A tyrosine on one of the target's helices marks this site on Holliday junction resolvase, along with a second tyrosine on a nearby strand and an arginine in a loop. The binder is a helical minibinder of 81 residues. Every structure and every effect on binding described here is a computational prediction, not a measurement.

Target: MIQFTVYGEPVAQGRPKFSTAGGFVKAYDPAKSRDYKDYVRLAAAEHAPKSLLEGPVGMMLTVYRSIPKSFSKKKAAAAEAGEIRPTTKPDVDNYLKGVKDALKGVIWKDDSQVVEVFTQKKYSGRPRIEVKIKELS

Starting binder: MSEEELEESEDELEERNNKLKRKYLGKMNKVSFKIGKYLNRKSVRKLQSLMERAYEYADQNNFDGMKEVIKEAKEELKRLQ

Computed backbone of the complex, before any changes:
Amino acid sequence: MIQFTVYGEPVAQGRPKFSTAGGFVKAYDPAKSRDYKDYVRLAAAEHAPKSLLEGPVGMMLTVYRSIPKSFSKKKAAAAEAGEIRPTTKPDVDNYLKGVKDALKGVIWKDDSQVVEVFTQKKYSGRPRIEVKIKELS
Amino acid sequence: MSEEELEESEDELEERNNKLKRKYLGKMNKVSFKIGKYLNRKSVRKLQSLMERAYEYADQNNFDGMKEVIKEAKEELKRLQ
């Protein structure tokens, strides 16, 4: 079982941007999405196996988004308790996509190895992601 | 005044602790966001350690500890800039 937390406001995979720098069109990740994935890679590296996982893996990802300041005191307390969940963008799938991309070449060899996924997004006063990875037989 | 008359009710103490916890976690989150702009293996390891300590102190209602971690985070930010 590989398990770790990445503290800070979670950032989902953004849409690719295009640049004409140097006279050519290049596709690249938006800076915010790219910077977050680099952060996840560096944090995950502290928990990386000696060699990349090559068999099937199960993955759990919990995304804790910050509680909006616009929430009333009552609504913020309900959000912290898990009674109110984020129903606004980014989509939970885009959070998952970004984290999987970050873990490729750090934890596992290829994203196709991920055969089970449980992903959820919640509010918290402690914005972070929590990742659990289990090698499956 | 008696010690009983000076003691906060359980609800009042919990509300005060939650307010302080939110205040210091907010300050810590702001500093951590700024540190996160200077990513390398060393700075990420330090940031993760500072955040973990801050949350441990928050769980203990140790606000002096939270203030100390925020001070350390601000010093780290200065070093990175």

At the start, the binder's second helix supplies most of the interface. Its V44 and L47 lie against the helical tyrosine, target Y39, while its M51, E52 and Y55 meet the strand tyrosine, target Y7. Binder Q48 hydrogen-bonds to the target between these patches, and binder D59 pairs with the loop arginine, R126.

## Variant 1: Y55E+D59P

Y55E+D59P scores far below the starting design. Binder Y55 rested against target Y7 and R126, and D59 formed a salt bridge with R126; the variant cannot be placed reliably. Losing the ring, losing the charge pair and putting proline in a helix could each contribute.

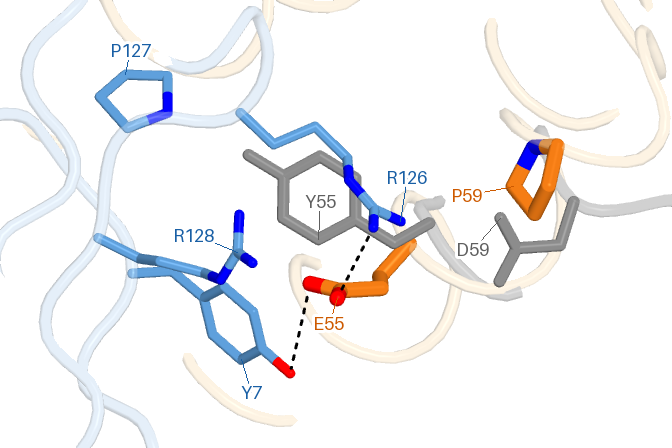
Y55E+D59P near target Y7 and R126, with old side chains in gray, new ones in orange and target residues in blue. Here and below, any dashes link polar atoms that lie close in one sampled model; the text goes by what most predictions agree on, which may be fewer bonds.

## Variant 2: V44M+R45I

V44M+R45I, in the second helix, is predicted to impair binding. Methionine keeps valine's contacts with target Y39, L42 and A43 and also reaches E46, while binder F33 picks up target K32. Isoleucine touches E46 but cannot replace arginine's salt bridge to it, a plausible cost, though the two mutations are not separated.

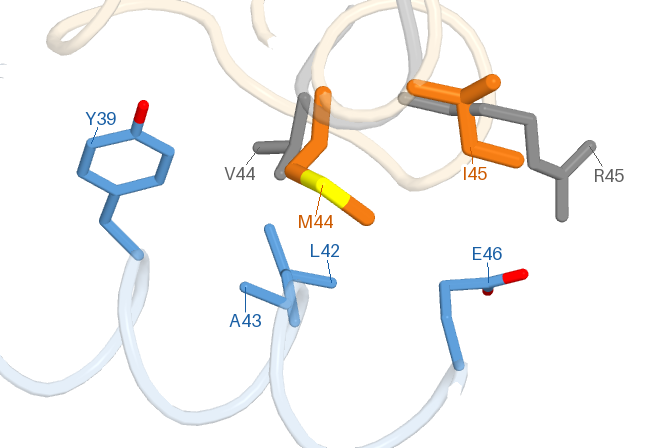
V44M+R45I with target Y39, L42, A43 and E46.

## Variant 3: N18Y

N18Y underperforms the starting design in silico. This first-helix asparagine had no stable partner, whereas tyrosine hydrogen-bonds to the backbone of target F71 and leans on K73 and A76. Binder E14 also pairs with target K73, and binder R22 engages target P68 and K69. These added contacts do not explain the drop.

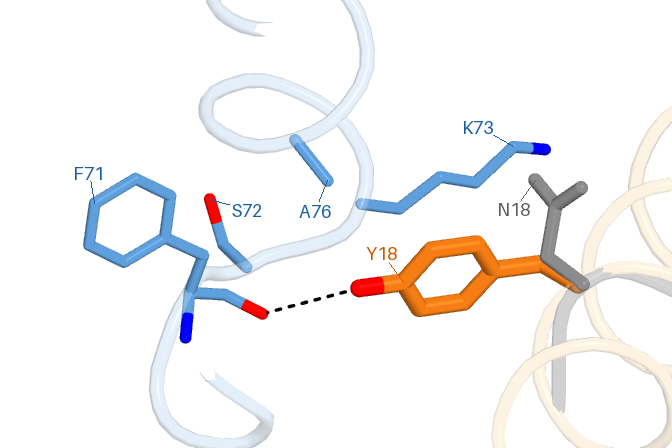
N18Y beside target F71, K73 and A76, with the old binder overlaid on the new pose.

## Variant 4: L47M+D59Y

With L47M+D59Y, predicted binding is severely impaired. Binder L47 had covered target Y39 and D59 had paired with target R126, but now no dependable arrangement emerges. Either the missing negative charge or the more flexible methionine could be responsible.

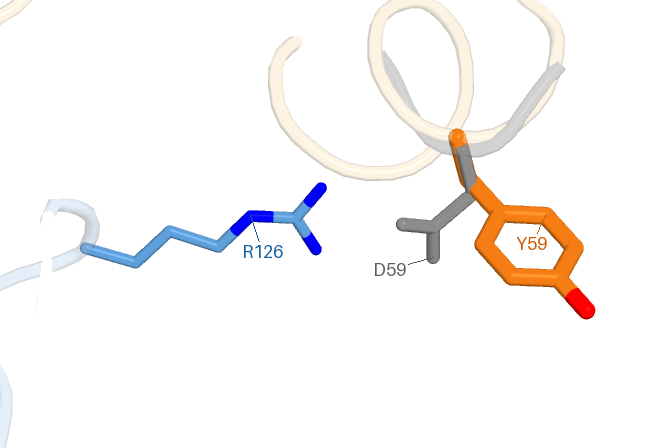
D59Y near target R126, with the variant overlaid on the earlier design's pose.

## Variant 5: V44N

V44N scores far below the start. Valine sat among target Y39, L42 and A43, and with asparagine the binder's placement becomes uncertain. The two side chains are similar in size, so the likely problem is burying a polar amide against a hydrophobic patch.

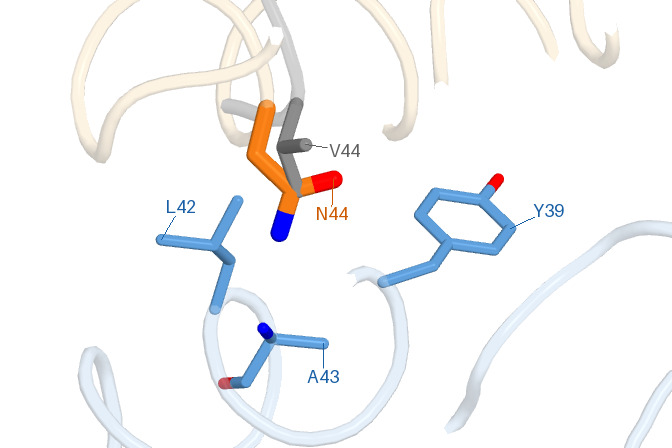
V44N among target Y39, L42 and A43.

## Variant 6: Y55F

Y55F is predicted to impair binding. Phenylalanine still contacts target Y7 and R126, and binder Q48 gains a contact with Y7. The mutation removes only the hydroxyl, which suggests that this group is useful, although no hydrogen bond from it is evident in the starting model.

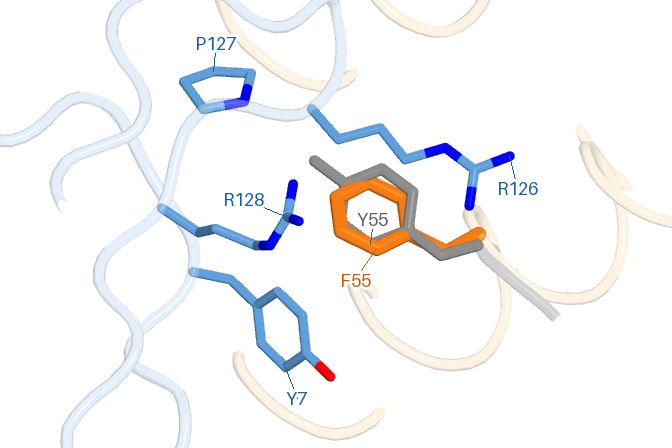
Y55F with target Y7, R126 and P127.

## Variant 7: E52V

E52V underperforms in silico. Both side chains touch target Y7, so the contacts offer no explanation. Valine's branched side chain is less comfortable in a helix, which may matter here.

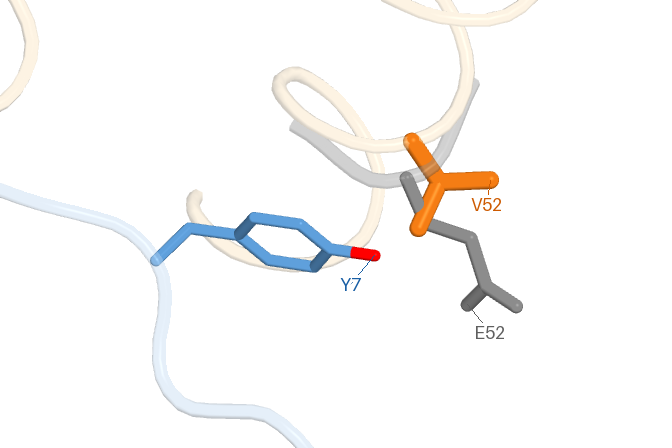
E52V next to target Y7.

## Variant 8: R22A+G36Q

R22A+G36Q is predicted to improve binding, and both mutations carry forward in the best design so far. Binder position 22 has no lasting target contact before or after. At position 36, also in the first helix, glutamine reaches target Y39 where glycine offered nothing. Better coverage of that ring and a steadier helix are plausible reasons, but neither mutation is tested alone.

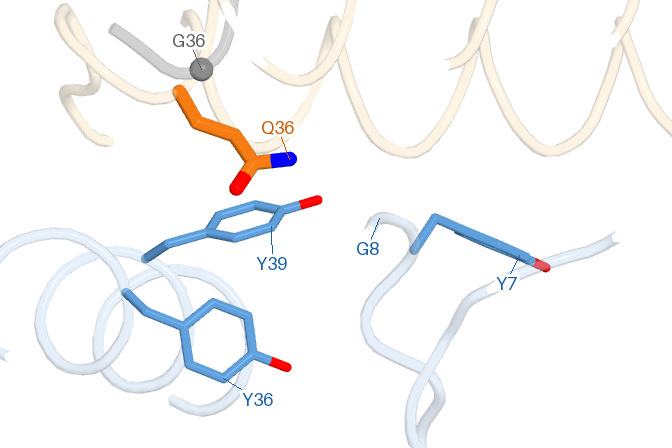
G36Q with target Y7, G8, Y36 and Y39.

## Variant 9: N40L

N40L scores far below the new best design. Binder N40, in the loop after the first helix, only grazed target L42, yet the leucine variant has no trustworthy docked position. Asparagine can adopt turn conformations that suit leucine poorly, so its role may be to shape the loop.

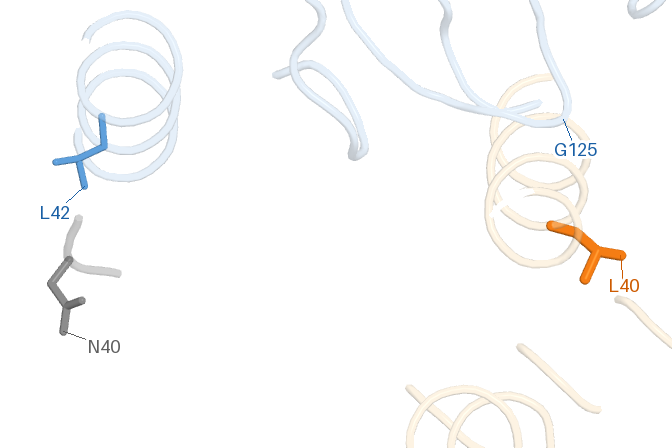
N40L with target L42 and G125, the variant superimposed on the earlier design's pose.

## Variant 10: L39V

L39V outperforms the best design so far in silico and is kept. In the binder's loop, leucine touched target Y39, and valine touches both D38 and Y39. Binder N29 also gains a hydrogen bond to the backbone of target G125, and Q48 meets target A43. The shorter side chain may let the surrounding interface settle.

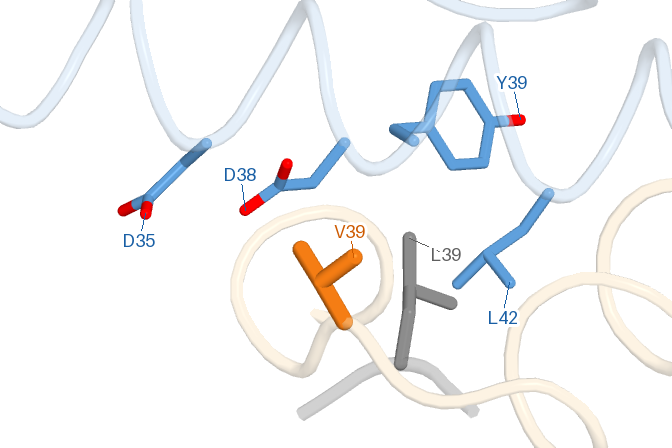
Binder L39V against target D35, D38, Y39 and L42.

## Variant 11: Q48N+Y55W

Q48N+Y55W is predicted to impair binding sharply. Binder Q48 had hydrogen-bonded to target Y39 and the backbone of T5 and Y7, while Y55 lay against target Y7 and R126. No reliable complex is obtained. Asparagine may be too short for those bonds, tryptophan too bulky, or both.

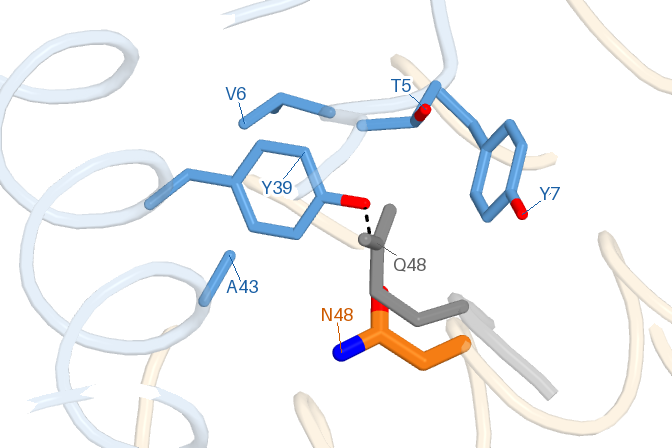
Q48N with target T5, Y7, Y39 and A43.

## Variant 12: Q48W

Q48W underperforms by a wide margin in silico. Tryptophan contacts target Y7 and A43 but makes none of glutamine's hydrogen bonds. Binder V39 also loses target D38, and V44 loses target A43, suggesting that the large ring disturbs its neighbours' fit.

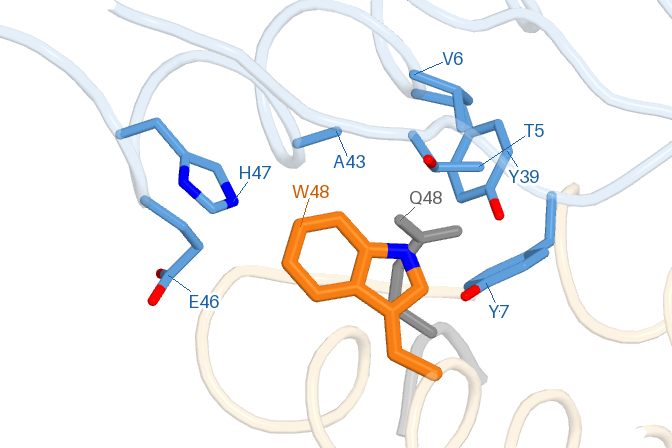
Q48W near target T5, Y7, Y39 and A43.

## Variant 13: N18Y

N18Y, now added to R22A+G36Q+L39V, scores far above the best design so far and is carried forward. Where asparagine had no stable contact, tyrosine hydrogen-bonds to the backbone of target F71 and lies against S72, K73 and A76. The binder shifts: its E14 forms a salt bridge with target K73 and its F33 reaches target V11, while its N29 releases target G125 and P127 and its V39 leaves target D38.

The same mutation underperformed in variant 3, so its effect depends on the background. There, binder R22 engaged target P68 and K69. Alanine at 22 may allow a better fit, although G36Q or L39V could equally be involved.

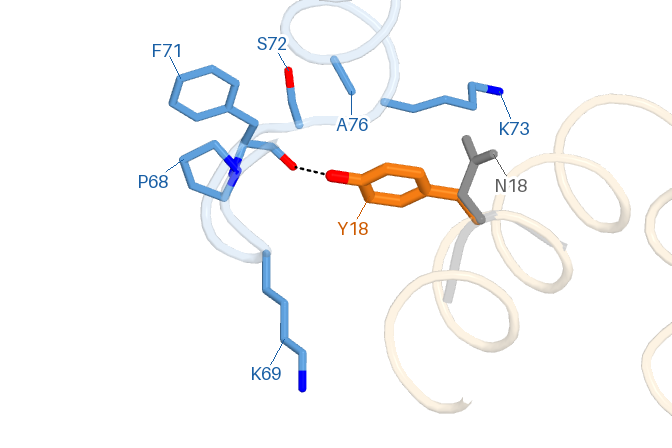
N18Y with target F71, S72, K73 and A76, the old binder superimposed on the new pose.

## Variant 14: Y18M

Y18M is predicted to impair binding greatly. Methionine retains only target K73, giving up S72, A76 and the hydrogen bond to F71, though binder V39 regains target D38. A flexible hydrophobic chain apparently cannot stand in for a ring tipped with a hydroxyl.

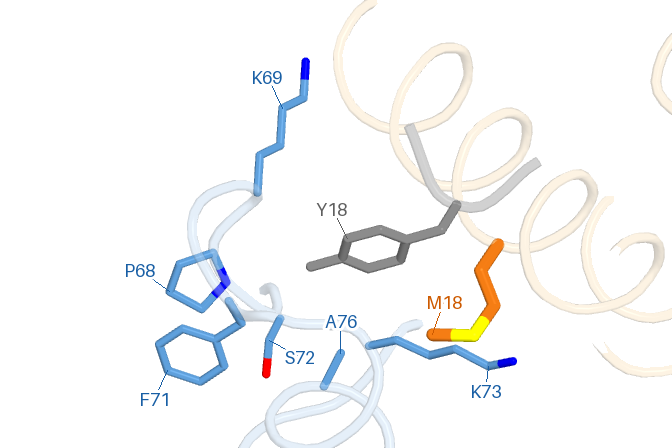
Y18M beside target F71, S72, K73 and A76.

## Variant 15: E52M

E52M scores about level with the best design so far, so glutamate stays. Binder E52 both touches and hydrogen-bonds to target Y7, and methionine keeps only the packing. The bond therefore seems dispensable. Alongside E52V, tested in an earlier background, this hints that length or helix compatibility matters more than charge.

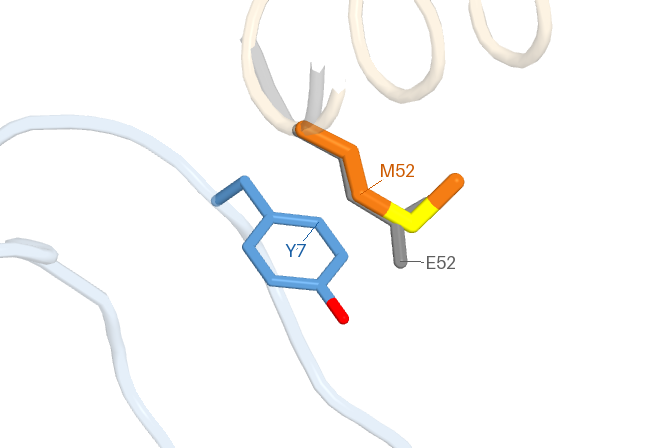
E52M next to target Y7.

## Variant 16: Y55W+E56K

Y55W+E56K strongly underperforms in silico. Tryptophan keeps contact with target Y7, R126 and P127 and adds R128, but loses the hydrogen bonds that Y55 now makes to the backbone of target G8 and P127. Lysine removes binder E56's salt bridge to R126 and finds no steady partner. Either loss could account for the result.

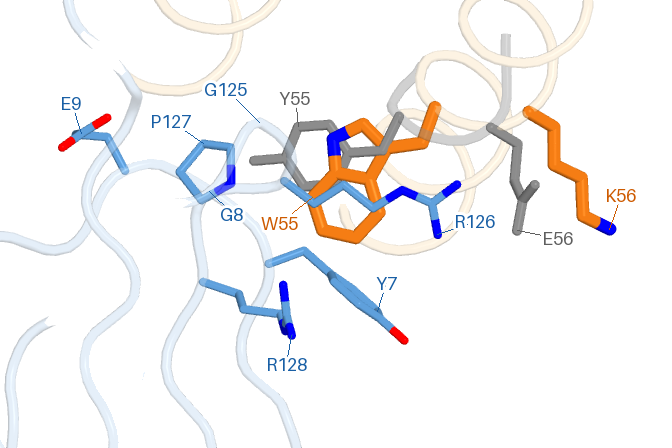
Y55W+E56K with target Y7, G8, R126, P127 and R128.

## What this target wants

The best design overall is variant 13, which carries N18Y+R22A+G36Q+L39V and scores far above the start, with a confidently predicted interface.

Final binder: MSEEELEESEDELEERNYKLKAKYLGKMNKVSFKIQKYVNRKSVRKLQSLMERAYEYADQNNFDGMKEVIKEAKEELKRLQ

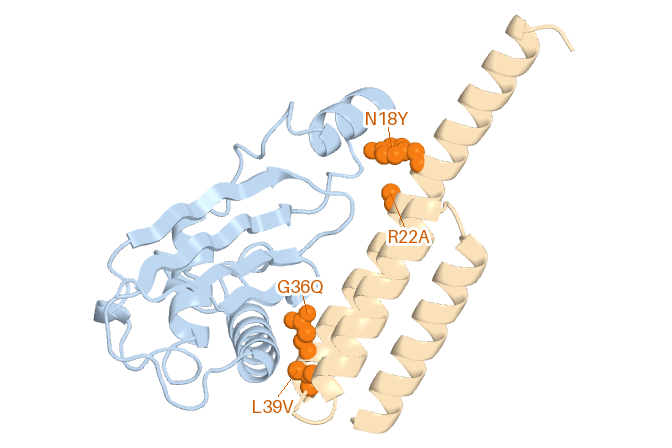
The final complex, with the target in pale blue, the binder in pale orange and side chains that differ from the start as orange spheres.

The predictions favor close packing around target Y39, L42 and A43, with compact valines at binder positions 39 and 44, and Q36 and L47 against the tyrosine ring. They also favor side chains that hydrogen-bond to the target's backbone: glutamine at 48, tyrosine at 55 and, with the other retained mutations present, tyrosine at 18. Complementary charges surround these contacts, with binder E14 facing target K73, R45 facing target E46, and E56 and D59 facing target R126, although no variant isolates any of these pairs. Binder position 52 accepts glutamate or methionine against target Y7.

On the binder, the predictions disfavor a polar amide at 44, leucine at loop position 40, valine at 52, and swaps at 18, 48 or 55 that give up hydrogen-bonding groups for hydrophobic packing.